Nanobody replacements against 3-aminobutyryl-CoA ammonia lyase

The target is 3-aminobutyryl-CoA ammonia lyase from Clostridium: MAFVKPEKNYETMIRVRLSSGDAHYAGELVNGSHAIELMGDAATELMIMHDGNEGQCIGYDTIQFTAPMYAGDFLEVAARIIGIEGNKRKVQCRAFKIATNARIKEQDSAVDVLETPVMTSEAIATYVVPEK

The starting nanobody, numbered sequentially along the chain like the target: QVQLQESGGGLVQPGGSLRLSCAASGSSFRADGMGWYRQTPGNQRELVATISIIDNTDYADSLKGRFTISRENAENTVYLQMNSLKPEDTAIYYCKYTLWQPGGKEVDYWGQGTQVTVSS

Here is the predicted structure of the unmutated complex.
């Protein structure tokens, strides 16, 4: 069975800010699993827009964490359909850090806006929708 | 910041074979698509082949069966195996690397090109 490229680009994006409640590790580090949760939100929206159905994630082909995330970071989390086979969809997801604390002494609220967003994580997931 | 370097071009007789390679450096982003295009003087670049991160391949119709695109996961490297070369295949061959970025934006990176000359 082969997945084929969709005829149109189907993609979505959500922007979030990580809270201190998301930081469960030392140094305000946010667990990579939280990025996966956010990818699920983006992918589900995408499934709704494409199929009129939330679908069901049946697994991930790949997951990689490529940079750390910290409380206070702003992320853009994006999803797009990269393959279709029957009622299955391959969904590519990526999370990008677009702003982060500047870590300047005596300037706790200083924030760096990143000229080039930094990818923190990526995944490829398989979603299924009801067959008609 | 991503730089692409093609190699493997050259002069070959009709019926011969060449293998082109293209390596990308300097980016933490994985390629979302890689491909080969070719150009003759006075013409636009034309598609030769593409490959996606799920190994979905696409070829120009006239080249199917003679050319094979493949990629190496670990190194962001794409290859083009060219068999049964004809004089009509003479061109500069370019690799293209596509990165999908936030906001639905795709960024294309092009190599400098490698000359393939098929002549008797």

All structures and binding outcomes here are computed predictions, not assay measurements.

1. The first mutant is N56->M in the binder's CDR2, where asparagine hydrogen-bonds to the backbone of target F3. Should this replacement be made, recognition of the target is predicted to improve. M56 lies against target F3, V4 and K5, so a long, flexible nonpolar chain probably gains more from covering this loop than the hydrogen bond provided. This mutant becomes the baseline.

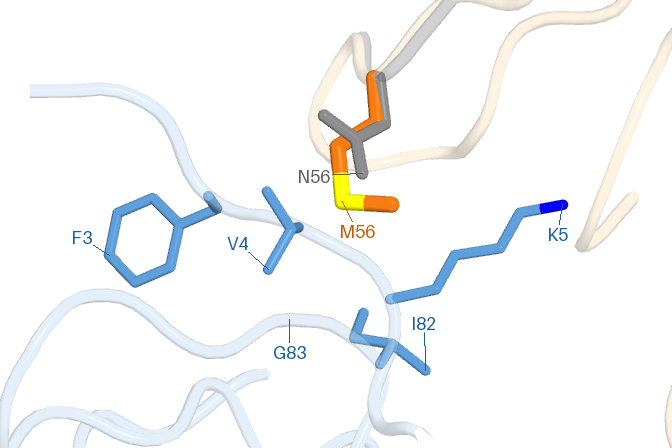
N56->M by target F3, V4 and K5, with the old side chain gray, the new one orange and target residues blue. In every panel, a dashed line is a polar contact in that particular model; the description keeps to bonds found in a majority of the models.

2. Next come I54->K and P102->I. Binder I54 rests on target F3, I82, K90 and I124, and P102 in CDR3 rests on target F96. Together, the replacements greatly weaken predicted binding. No reliable pose emerges, so there are no new contacts to read. A lysine on a largely nonpolar patch beside target K90 is a plausible problem, but so is losing proline's constraint on the loop. The baseline stays.

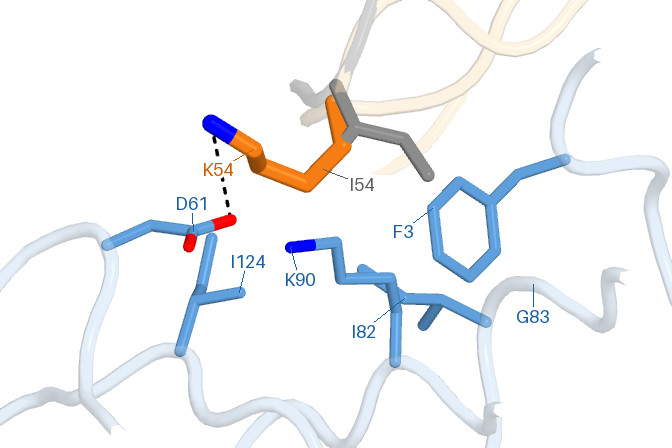
I54->K near target F3, I82, K90 and I124.

3. This mutant pairs I54->Y, at that same patch, with W100->H. Binder W100 hydrogen-bonds to target E11 and lies across A78, A79, R80, Q92, C93 and R94. The pair seems to diminish computed affinity sharply, and the binder has no dependable placement. Histidine may cover too little of the tryptophan's site, or tyrosine may fit poorly at 54. Neither is kept.

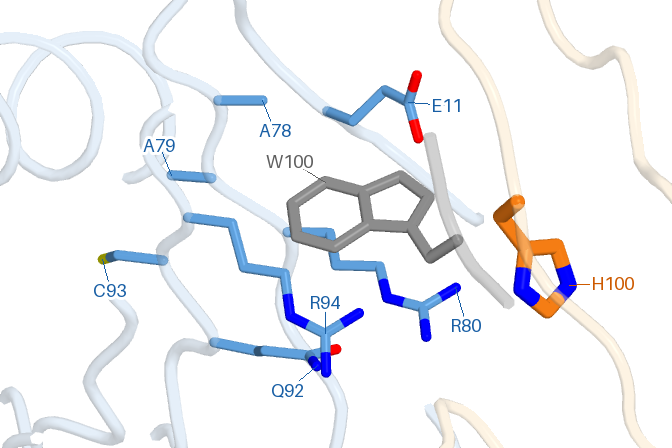
W100->H, laid onto the earlier design's pose, near target E11, A78, R80, Q92 and R94.

4. The replacements are D32->E and I53->Y. Binder D32 in CDR1 forms a salt bridge with target R94, hydrogen-bonds to Q92 and sits near the like-charged E122, while binder I53 touches target I82, Q92 and I124. The predicted affinity class is severely compromised. Again the pose is uncertain. Both side chains grow, which may crowd the area around target Q92, and both are dropped.

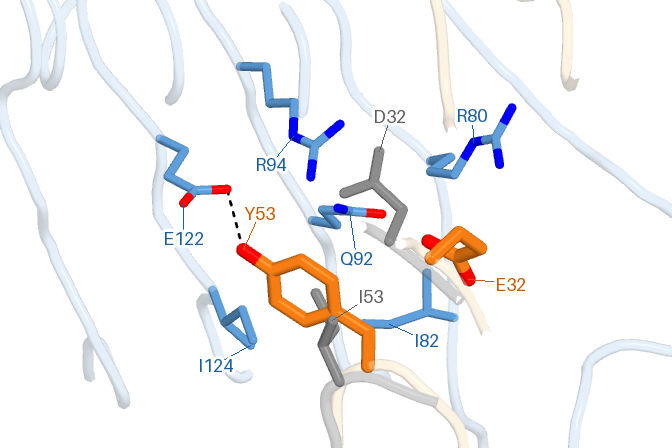
I53->Y and D32->E near target I82, Q92, R94, E122 and I124.

5. Within CDR3, L99->V and G103->S replace residues that only graze target R94 and E11, respectively. With both made, recognition is expected to continue about unaltered. V99 has no lasting contact and S103 just brushes target E76. Binder R30 loses its backbone hydrogen bond to target R94, while D32 is no longer near E122. Trading such marginal contacts probably matters little, and the baseline stands.

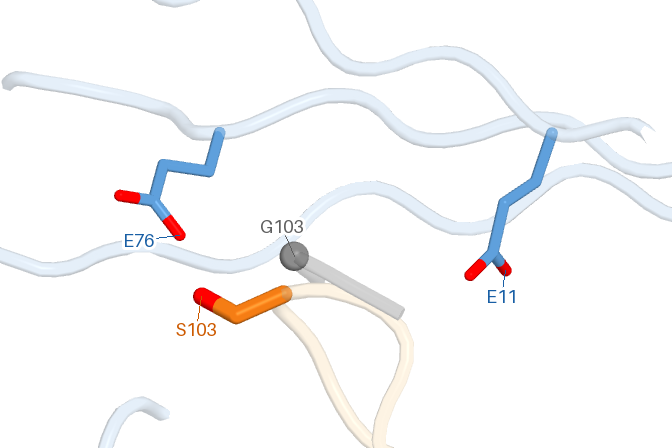
G103->S near target E11 and E76.

6. Here G33->D accompanies G103->L. Binder G33 has no consistent contact, and G103 only skims target E11. The two replacements strengthen modelled binding. D33 forms a salt bridge with target R80, and the L103 backbone hydrogen-bonds to E11. CDR1 also adjusts: binder R30 settles on target M119, A31 takes over its backbone bond to R94, and D32 gains R80 while leaving Q92 and E122. Acids suit this arginine pair, though the gain cannot be assigned to either replacement alone. Both enter the baseline.

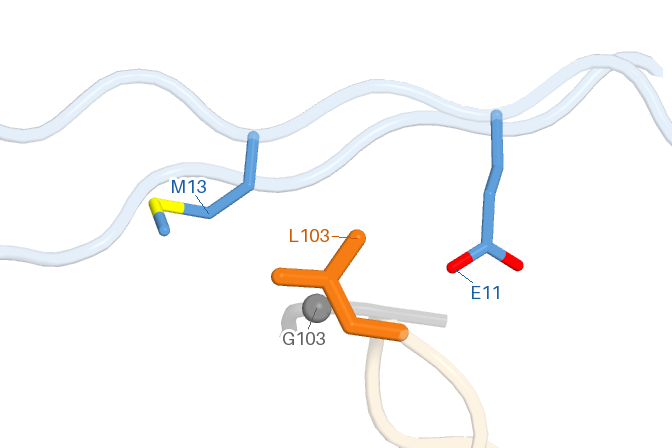
G103->L near target E11 and M13.

7. This mutant combines D32->P and W100->L. Binder D32 now bridges target R80 and R94, and W100 spans the surface between them, with hydrogen bonds to E11 and, through its backbone, R94. The combination seems to cut predicted affinity drastically, leaving no trustworthy pose. Removing the acid and the large ring together probably strips away much of the grip on these arginines. The baseline is retained.

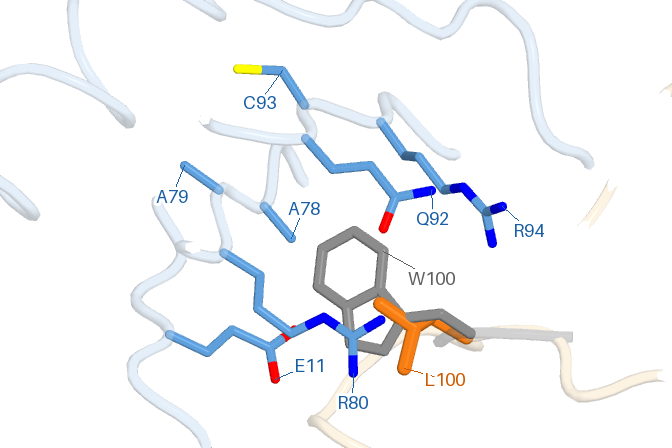
W100->L near target E11, A78, R80, Q92 and R94.

8. Now W100->L is made alone, replacing the ring that covers target A78, A79, R80, Q92 and R94 and bonds to E11. Its predicted affinity class is heavily compromised. Leucine keeps the R80 contact and the backbone bond to R94 but loses the rest, and binder A31 also lets go of R94. This isolates position 100: the site appears to need tryptophan's broad face and ring NH, neither of which leucine supplies. W100 stays.

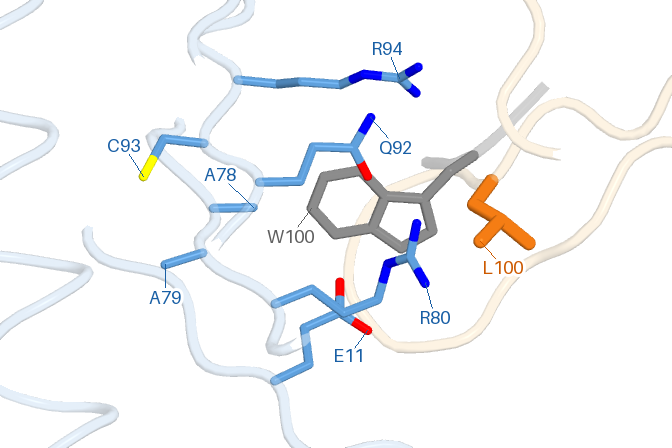
W100->L on its own, near target E11, A78, A79, R80 and R94.

9. Next are M56->S and P102->L. Binder M56 touches target F3, V4, K5 and G83, and P102 touches target M13, A78 and F96. Should both be made, predicted recognition deteriorates. S56 hydrogen-bonds to the F3 backbone, as asparagine did, and L102 keeps only F96. Binder E106 gains a salt bridge to target R80, but D32 loses its own. Reduced nonpolar coverage is the likely cost, consistent with the first mutant. The baseline holds.

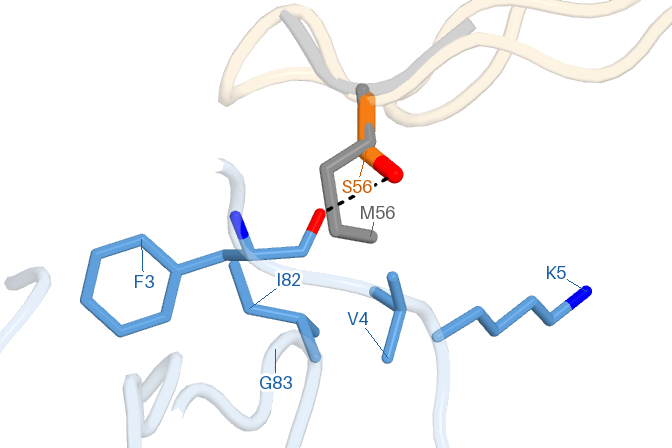
M56->S near target F3, V4, K5 and G83.

10. The replacements L99->D and G104->R put charges where the binder only lightly touches target R94 and E11. Together they weaken computed binding. Yet D99 forms a salt bridge with target R94, and R104 forms one with E76 and leans on P117. The contacts do not explain the loss. Stripping water from the charges or losing glycine's flexibility might contribute. Neither is carried forward.

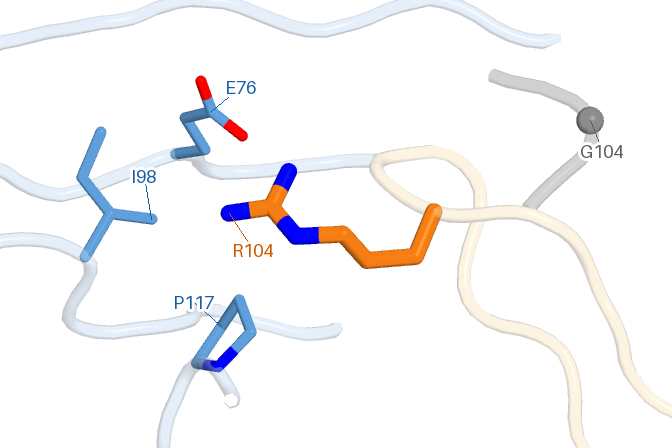
G104->R near target E76 and P117, with the old binder laid onto the new pose.

11. In CDR2, I53->V and I54->V each remove one carbon. Binder I53 touches target Q92 and I124, and I54 touches F3, I82, K90 and I124. The pair seems to diminish modelled affinity. V53 retains only I124, and V54 only I82 and I124. The chemistry is unchanged, so shorter reach is the probable cause. The baseline keeps both isoleucines.

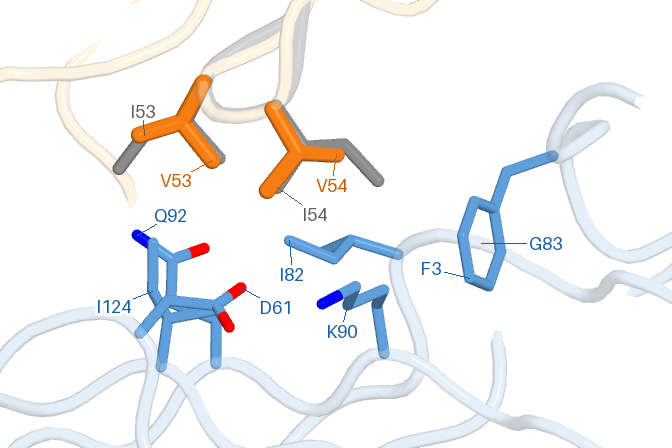
I53->V and I54->V near target F3, I82, K90, Q92 and I124.

12. This mutant has D32->E and I54->S, at the binder's salt bridges to target R80 and R94 and its contact with the I82 patch. The expected affinity class is badly compromised. E32 reaches only R94, and S54 scarcely meets I82. Binder I53 also leaves target I124, and A31 loses its bond to R94. Serine is probably too small and polar, and glutamate may be too long to engage both arginines. Their shares cannot be separated, and both are discarded.

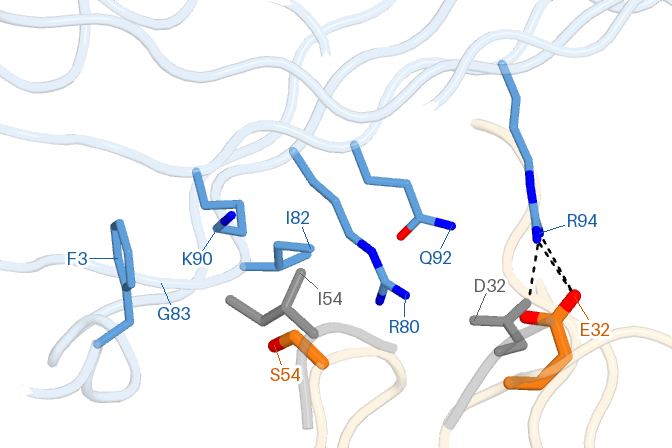
I54->S and D32->E near target R80, I82, K90 and R94.

13. The next pair is S28->G and Q101->F. Binder S28 makes no persistent contact, and Q101 only brushes target F96. With these replacements, recognition is predicted to improve. G28 still has no steady partner, while F101 packs against F96. That aromatic contact is the likelier explanation, although glycine could act through the shape of CDR1. Both join the baseline.

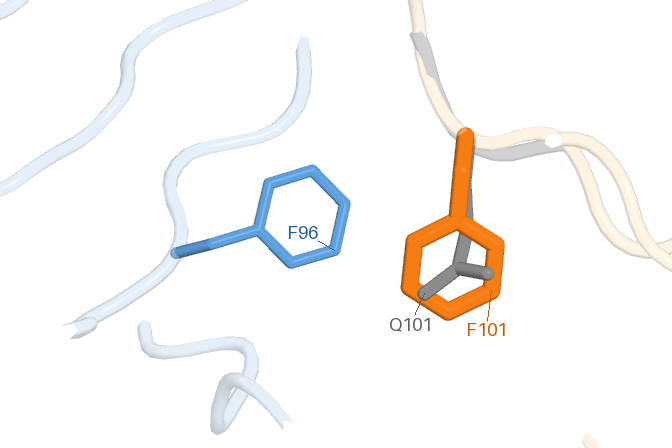
Q101->F beside target F96.

14. L103->I is made alone. Binder L103 rests on target M13 and hydrogen-bonds through its backbone to E11. This replacement weakens predicted binding. I103 touches target T12 and M13 but lacks the E11 bond. Binder W100 also loses its bond to E11, and P102 leaves M13, although E106 gains a salt bridge to R80. Branching next to the backbone may shift the loop and disturb its neighbours. Leucine stays.

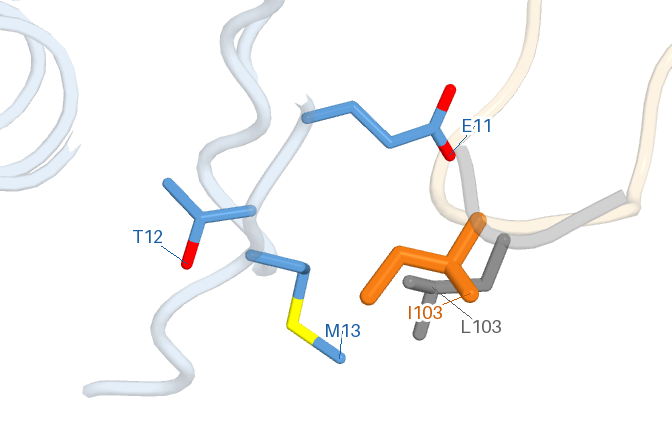
L103->I near target E11, T12 and M13.

15. Here I54->F comes with G104->T. Binder I54 lies on target I82, K90 and I124, and G104 has only fleeting contact with E11. The pair seems to diminish predicted affinity greatly. F54 keeps those contacts and adds target F3, while T104 has no steady contact. However, binder M56 loses F3 and gains I82, I53 leaves I124, A31 loses its R94 bond, and R30 sits near the like-charged R94. The larger ring may displace its neighbours, or CDR3 may need glycine at 104. The baseline is unchanged.

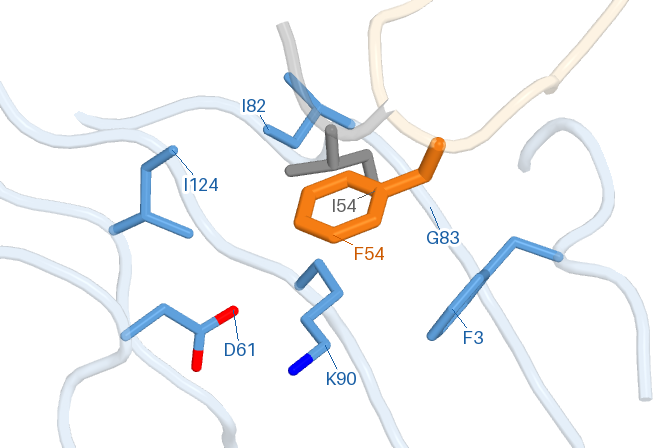
I54->F near target F3, I82, K90 and I124.

The best design overall is mutant 13, carrying S28->G, G33->D, N56->M, Q101->F and G103->L. It is predicted to bind far better than the start, with moderate confidence in the modelled interface: QVQLQESGGGLVQPGGSLRLSCAASGSGFRADDMGWYRQTPGNQRELVATISIIDMTDYADSLKGRFTISRENAENTVYLQMNSLKPEDTAIYYCKYTLWFPLGKEVDYWGQGTQVTVSS

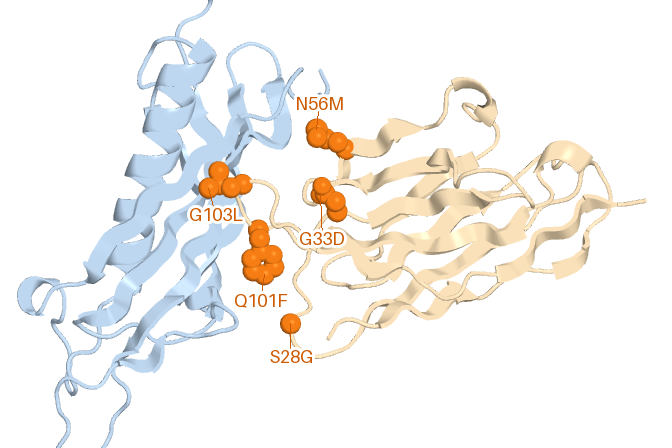
The final complex, with the target pale blue, the binder pale orange and side chains that differ from the start as orange spheres.

The predictions favor a tryptophan at binder position 100, lying across the target's strands from A78 to R94 and bonding to E11. Beside it, they favor aspartates at 32 and 33 facing target R80 and R94. Nonpolar side chains complete the interface: isoleucines at 53 and 54 for the patch around target I82 and I124, methionine at 56 for the F3 to K5 loop, F101 and P102 against target F96, and leucine at 103 over M13.

The clearest things to avoid are leucine at 100 and isoleucine at 103, each unfavorable in the predictions on its own. Every mutant altering binder D32, I53, I54, P102 or G104 also has lower predicted binding, though always with a second replacement present. Extra salt bridges, such as those from binder 99 and 104, do not guarantee a predicted gain.